# Minibinder variants against Kluyveromyces KLLA0F16731p

The target is KLLA0F16731p from Kluyveromyces.

Target sequence: MTTSTADKMLKTLFVSLLDKNDRPLLVHAMDTESSQLEIKYNVLSNLALDYFGETTKGNMDAPPFYLFEMHEIVVYGEYLGQKGLKIVIGFNMREDDAIVPFFQKVKLYYLKSVINPFNDDWINQIRHKLDTLQLD

Starting binder sequence: HHHHLSHEEMIELLKELRMELEELLEEQRKNIKEMRRRAGPDEQEEVDEKERRAEEIAERIREIIDALEREIRRLEAEQ

Structure prediction before any mutation:
């Protein structure tokens, strides 16, 4: 390996879940110090809704797709088709293929949480699992 | 560990976010212009629709910028 320690690794910056009415169920900053960053990520999640319409008009089952980039945050989105859920994840770099496993993990966390009839606090359960989310 | 932001720190964050949104707005405008420039005769209706959507996004960004400017002014007045 000849690359320097400055090589950039793909990382999640935030994960958002929005319901069928485009209301945020969760906006989660991956950095634990980041209450101020949650303001920015809420803005980006809301903007993502408008970019969904531009990019995926009529195609609710498309794989995760690029939405936009703002100041080193690259935002991707995916519909969870039949449920009307939108998943928005911000990354530190553009990687159209490498981001797919992150979306699959988030979908899995969501599905496991909502099918549990004893889990009245499923959003916090997802939040906890996101604190440990890693790619590799 | 959880820290409360000072008014000065919040103002700086909001100003940085405003600047980033202004850059995004400019980039959207450039993308619309380039898309129109490259479109052939058979693509004009498709470009018209994409341009309409892009203007909707631009208006949304302007609304957010205006809200940020109001919040910045409010916080500055409280200092």
């Amino acid at each position: 390996m000849t690359t320097s320690t400055a090589d950039k690794m793909l990382k999640t910056l935030f994960v958002s879940l929005l319901d069928k009415n485009d209301r945020p169920l969760l906006v989660h900053a991956m950095d634990t110090e980041s209450s101020q960053l949650e303001i920015k990520y809420n803005v980006l999640s809301n903007l993502a809704l408008d970019y969904f319409g531009e990019t995926t008009k009529g195609n609710m089952d498309a794989p995760p797709f690029y939405l936009f980039e703002m100041h080193e945050i690259v935002v991707y989105g995916e519909y969870l088709g039949q449920k009307g859920l939108k998943i928005v994840i911000g990354f530190n770099m553009r990687e159209d293929d490498a981001i797919v496993p992150f979306f699959q993990k988030v979908k899995l966390y969501y599905l496991k949480s909502v099918i549990n009839p004893f889990n009245d606090d499923w959003i916090n359960q997802i939040r906890h699992k996101l604190d440990t989310l890693q790619l590799d | 560990h959880h820290h409360h932001l000072s008014h000065e720190e919040m103002i700086e964050l909001l100003k940085e976010l405003r600047m980033e949104l202004e850059e995004l707005l400019e980039e959207q405008r450039k993308n619309i212009k380039e898309m129109r420039r490259r479109a052939g005769p058979d693509e004009q209706e498709e470009v018209d629709e994409k341009e309409r959507r892009a203007e909707e996004i631009a208006e949304r960004i302007r609304e957010i910028i205006d809200a940020l400017e109001r919040e910045i002014r409010r916080l500055e007045a409280e200092q």

All structures and binding outcomes described here are computed predictions, not measurements.

## 1. E20Q and E56R

Changing the binder's E20 to Q and E56 to R is expected to help. In the first helix, Q20 replaces a salt bridge to target K40 with a hydrogen bond and still rests against target M70 and H71. In the second helix, E56 has no lasting contact, whereas R56 forms a salt bridge with target E54. Both changes make the binder less negative, which may suit a site containing several acidic residues, but their contributions cannot be separated. This variant becomes the current lead.

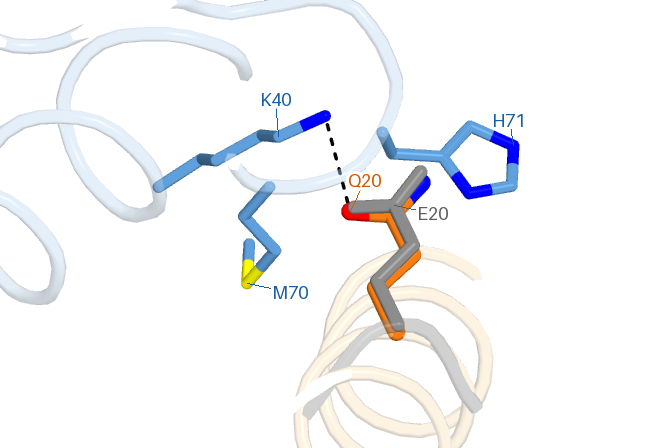
E20Q beside target K40, M70 and H71, with the old side chain in gray, the new one in orange and target residues in blue. Each close-up shows one of several predicted models, with close polar atoms joined by dashes; the text follows the consensus of the predictions, so the two can differ.

## 2. Q28D and R53Q

With Q28D and R53Q, the modelled interaction gets stronger. The shorter D28, in the binder's first helix, keeps the hydrogen bond to target Y51. In the second helix, R53 lies against target E54, while Q53 hydrogen-bonds to the backbone of target D50 and Y51. These backbone bonds may anchor the helix, although either change could be responsible. Both are carried forward.

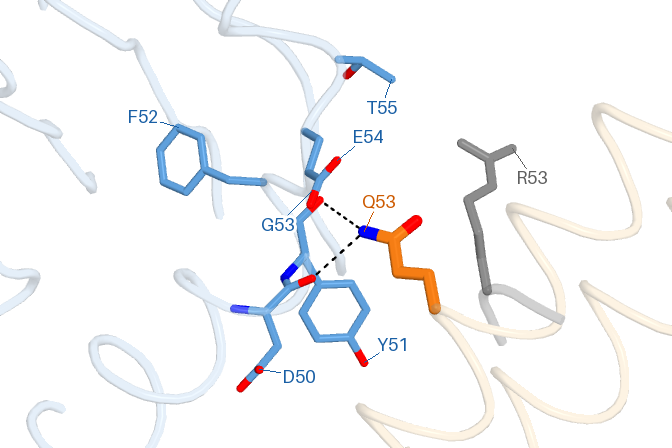
R53Q beside target D50, Y51 and E54.

## 3. L17A and D28E

The L17A, D28E variant is much less likely to bind, by the model, and cannot be placed reliably on the target. In the lead, the binder's L17 covers target K40 and V43 from the first helix, a reach that alanine lacks. Lengthening D28 may also disturb its hydrogen bond to target Y51, though the similarly sized Q28 makes that bond in the starting design.

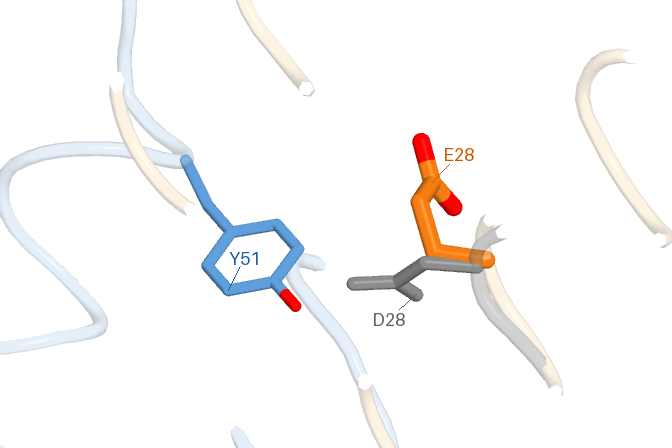
D28E near target Y51, with the variant overlaid on the earlier design's pose.

## 4. R56Y and I61N

R56Y together with I61N is expected to hurt badly, and the binding position becomes uncertain. The binder's R56 no longer holds a persistent contact in the current lead, although tyrosine does remove its charge. I61, in the second helix, meets target L47, so a polar asparagine against that hydrophobic side chain is a plausible cause.

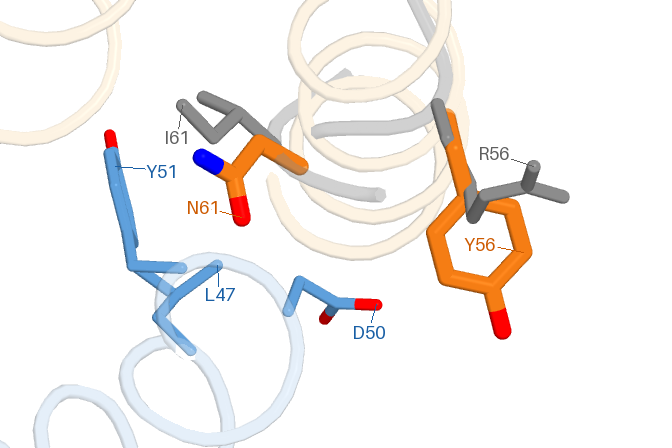
I61N and R56Y near target L47, D50 and Y51, overlaid on the earlier design's pose.

## 5. Q20E and R56E

Restoring the binder's original glutamates with Q20E and R56E makes the modelled interaction much weaker, leaving no dependable placement. Q20 hydrogen-bonds to target K40 and touches M70 and H71, while R56 lacks a regular partner. Although E20 pairs with K40 in the starting design, the more negative binder may be repelled by nearby target acids such as D50 and E54.

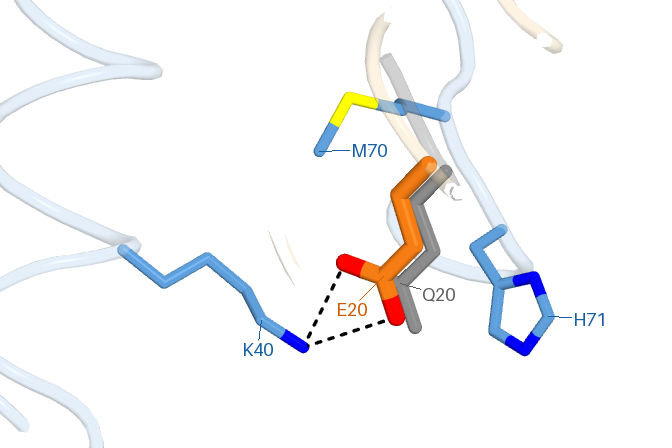
Q20E beside target K40, M70 and H71.

## 6. L17R and I64N

With L17R and I64N, binding is far less likely, by the model, and no trustworthy complex emerges. The binder's L17 sits against target K40 and V43, and I64, in the second helix, against target V43 and L47. Both helices thus give up a hydrophobic side chain at the same patch, and arginine may also repel K40.

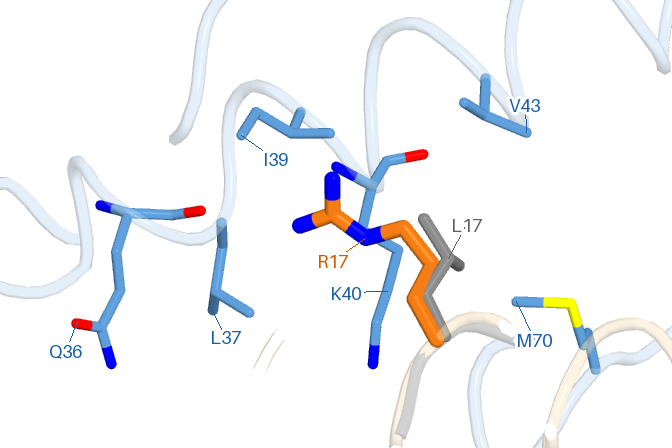
L17R near target I39, K40 and V43, overlaid on the earlier design's pose.

## 7. L17D and Q53E

L17D and Q53E are expected to hurt greatly, with the binder's placement left unresolved. Aspartate could in principle pair with target K40, but it cannot reproduce the nonpolar contact of L17 with target V43. Glutamate at binder position 53 lacks the amide that lets glutamine donate hydrogen bonds to the backbone of target D50 and Y51.

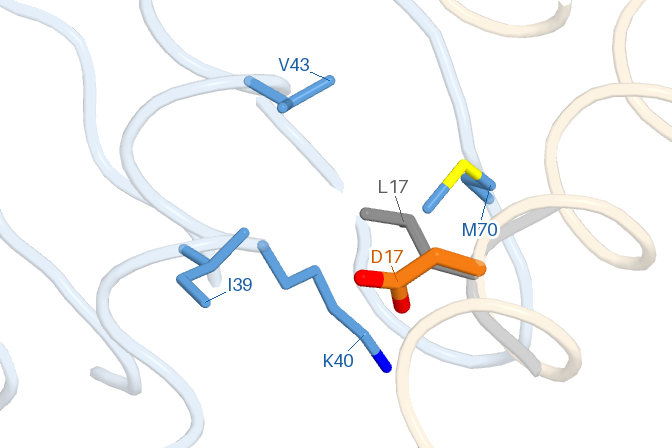
L17D near target K40 and V43, overlaid on the earlier design's pose.

## 8. Q20S and L24Q

The modelled interaction gets much weaker with Q20S and L24Q, and the complex is poorly defined. Serine is probably too short to keep the bond from binder Q20 to target K40. One helical turn along, the binder's L24 rests on F68 and M70 in a target strand, a nonpolar surface that should suit leucine better than glutamine.

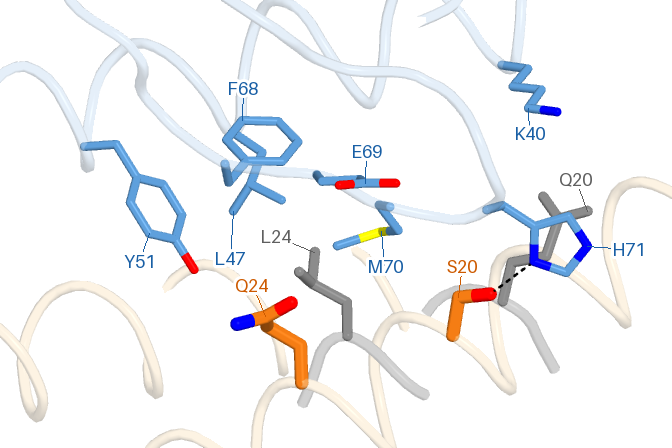
L24Q and Q20S beside target K40, F68, M70 and H71.

## 9. L17D and Q53Y

Pairing L17D with Q53Y leaves the binder much less likely to bind, by the model, again without a settled position. Its L17 contacts with target K40 and V43 are exchanged for a short, charged group, and a bulky ring replaces the amide bonded to the backbone of target D50 and Y51. The similar result in variant 7 points toward L17D, but both variants also alter Q53.

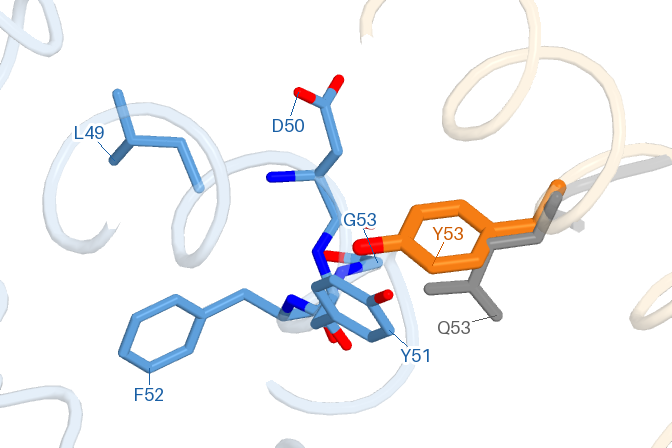
Q53Y near target D50 and Y51, overlaid on the earlier design's pose.

## 10. L13F and E71M

L13F and E71M are expected to help. In the lead, L13 on the binder's first helix only grazes target Q36 and I39, whereas the larger F13 settles against Q36 and L37, probably filling that space better. Binder position 71, in the second helix, has no lasting contact before or after, though losing its negative charge could contribute. This variant becomes the current lead.

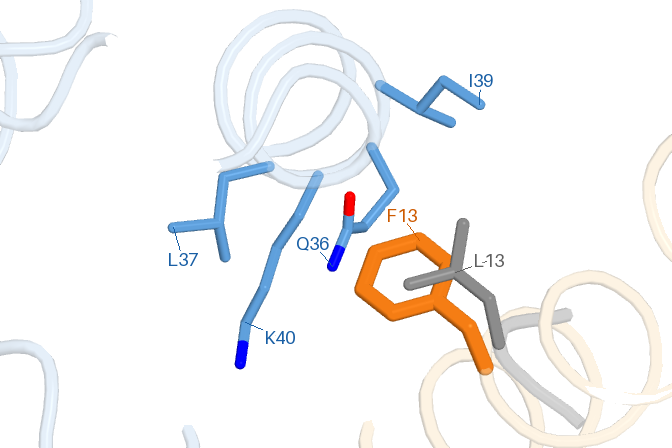
L13F beside target Q36, L37, I39 and K40.

## 11. Q53K and R60E

With Q53K and R60E, the modelled interaction gets far weaker and the docking is unreliable. Lysine replaces the binder amide bonded to the backbone of target D50 and Y51. R60, in the binder's second helix, lies along target L47 and close to D50, so reversing its charge may introduce repulsion.

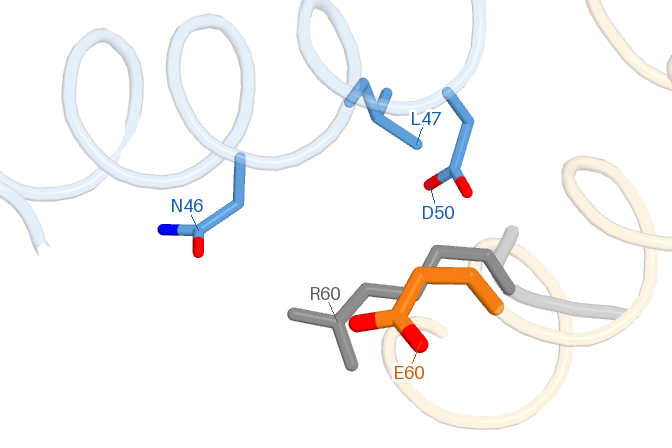
R60E near target N46, L47 and D50, overlaid on the earlier design's pose.

## 12. H1N and N31Q

H1N and N31Q leave the modelled interaction about the same. At the binder's N-terminal loop, H1 has no regular partner and N1 merely brushes target E33. Neither N31 nor Q31, in the binder's first helix, engages the target consistently. Both positions appear peripheral, and the changes are not kept.

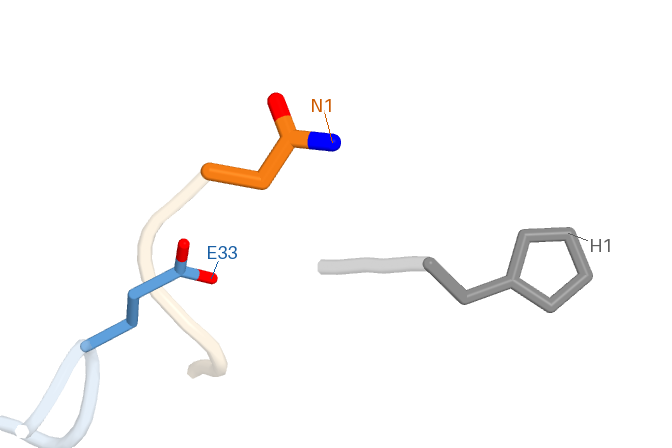
H1N near target E33, with the old binder overlaid on the new pose.

## 13. E27K and Q53K

The E27K, Q53K variant is about as likely to bind as the current lead, by the model. In the binder's first helix, E27 skims target E69, and K27 skims both Y66 and E69. Binder K53 loses the backbone bond to target D50, but keeps the one to Y51 and leans against that residue. The binder's R60 moves from target L47 to D50. Lysine can therefore be accommodated at position 53, which casts suspicion on R60E in variant 11. The lead is unchanged.

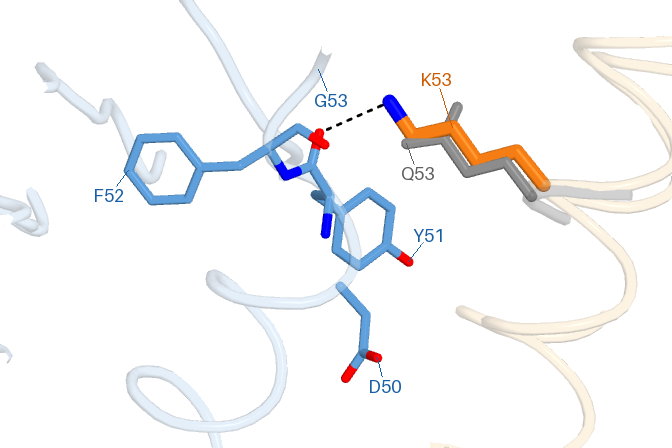
Q53K beside target D50 and Y51.

## 14. Q20S and I64K

Q20S and I64K are expected to hurt considerably, and the binder shifts on the target. Its S20 still touches target M70 but hydrogen-bonds to H71 instead of K40. Binder K64 leaves target V43, stays against L47, and gains a hydrogen bond to N46 and a salt bridge with D50.

Elsewhere, the binder's F13 picks up target K40, L17 moves from K40 to V43, and Q53 trades its backbone bonds for contact with target E54. The new polar contacts apparently do not compensate for the lost arrangement.

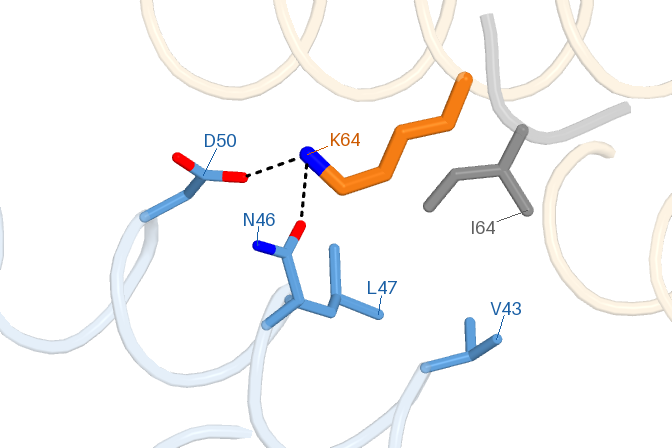
I64K beside target V43, N46, L47 and D50.

## 15. E27D and I61D

E27D with I61D makes binding much less likely, by the model, and no convincing placement remains. The binder's E27 has only a glancing contact with target E69, and aspartate keeps its charge. I61D is the likelier cause, since it puts a carboxylate against hydrophobic target L47, echoing the polar substitution in variant 4.

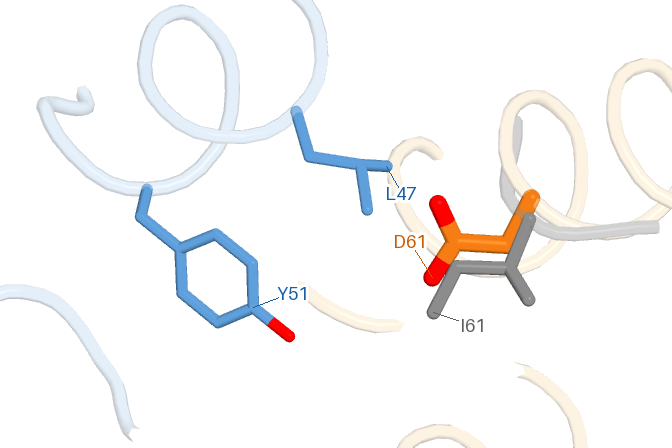
I61D near target L47 and Y51, overlaid on the earlier design's pose.

## 16. M10K and F13I

The modelled interaction gets weaker with M10K and F13I. In the binder's first helix, M10 lies against target I39, but K10 finds no stable partner. I13 keeps the contact of F13 with target Q36 and loses L37. Although the binder's L17 gains target V43 and R60 moves from target L47 to D50, reduced hydrophobic coverage at this end probably explains the decline.

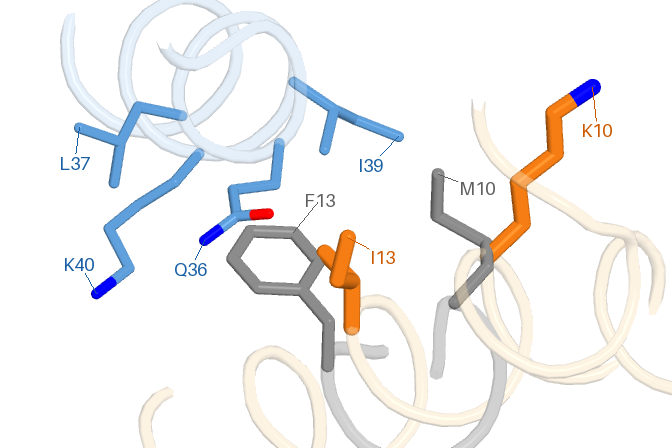
F13I and M10K beside target Q36, L37 and I39.

## 17. L5Y and Q53E

L5Y and Q53E are expected to hurt severely, leaving the binding arrangement in doubt. L5, in the binder's N-terminal loop, touches target Q36, where tyrosine may be too bulky. As in variant 7, binder E53 cannot ordinarily donate the bonds that Q53 makes to the backbone of target D50 and Y51, and it adds negative charge near D50.

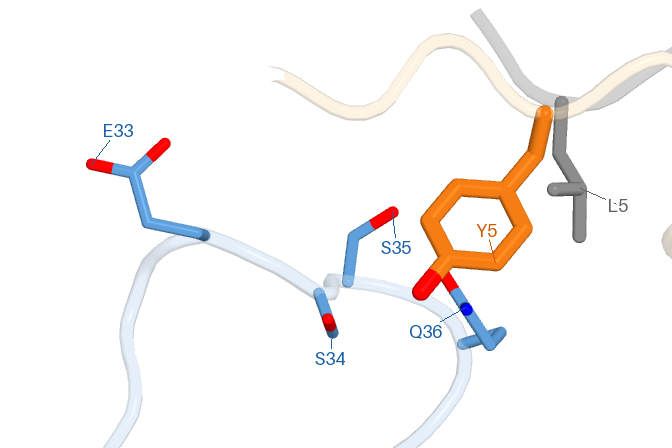
L5Y near target E33 and Q36, overlaid on the earlier design's pose.

## 18. E23D and R60G

With E23D and R60G, the binder is far less likely to bind, by the model, and its position is undetermined. E23, in its first helix, makes only marginal contact with target H71. R60G seems more disruptive, because glycine removes the side chain lying along target L47, loses a positive charge and tends to destabilize helices.

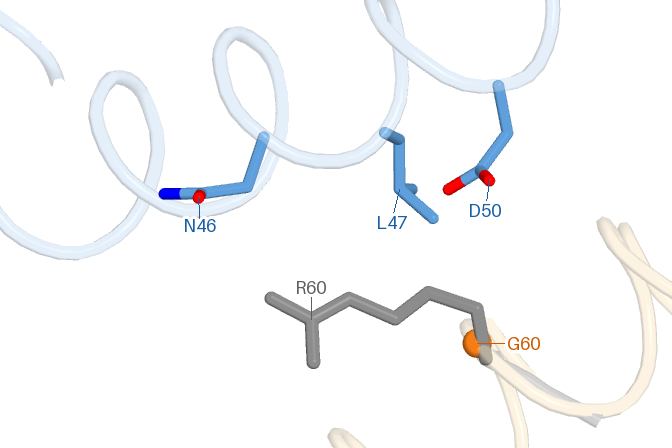
R60G near target N46, L47 and D50, overlaid on the earlier design's pose.

## 19. F13K and D28I

F13K and D28I make the modelled interaction much weaker, with no credible docking. Lysine replaces the binder's ring against target Q36 and L37 and brings a positive charge near target K40. The binder's D28 both touches and hydrogen-bonds to target Y51, and an isoleucine side chain cannot make that bond. Either loss could matter.

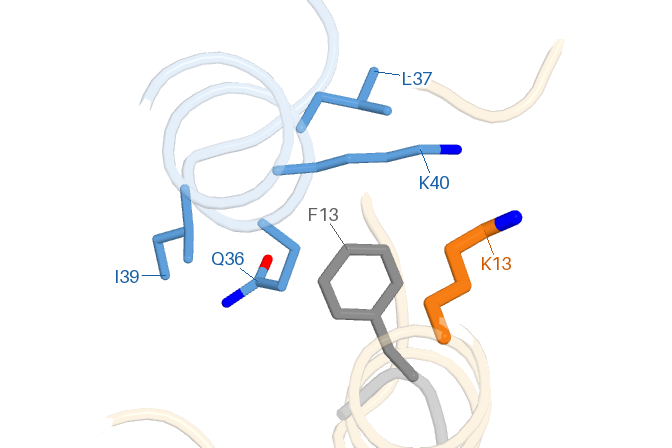
F13K beside target Q36, L37, I39 and K40.

## Overall best design and target preferences

Variant 10 is the best overall, carrying L13F, E20Q, Q28D, R53Q, E56R and E71M. It is predicted to bind far better than the starting design, with a confidently modelled interface.

Final binder sequence: HHHHLSHEEMIEFLKELRMQLEELLEEDRKNIKEMRRRAGPDEQEEVDEKERQAERIAERIREIIDALERMIRRLEAEQ

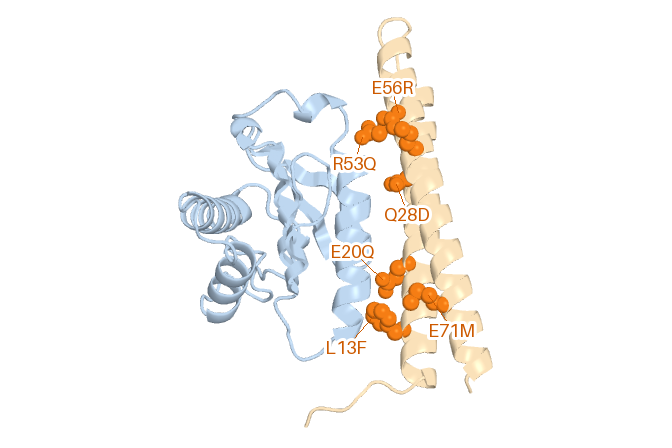
The final complex, with the target in pale blue, the binder in pale orange and side chains that differ from the start as orange spheres.

Because every variant carries paired changes, preferences at single positions are inferences. The predictions favor a continuous hydrophobic face across both binder helices. L5, M10 and the aromatic F13 cover target Q36, I39 and L37. Binder L17, L21 and L24 continue across target K40, V43, F68 and M70, while I57, I61 and I64 meet target Y51, L47 and V43.

Around this face, the predictions favor well-placed polar groups on the binder: Q20 for target K40, a hydrogen-bonding residue such as D28 for target Y51, and a donor at position 53, glutamine or possibly lysine, for the target backbone around Y51. The long, positive R60 appears suited to target L47 and D50. Binder E49 remains close to the like-charged target E54, an untested opportunity.

The predictions disfavor small, polar or charged replacements in the binder's hydrophobic face, particularly at positions 17, 24, 61 and 64, even where a new salt bridge forms. They also argue against glycine at position 60 and against glutamate at positions 53, 56 and 60, on the side facing the target's acidic D50 and E54.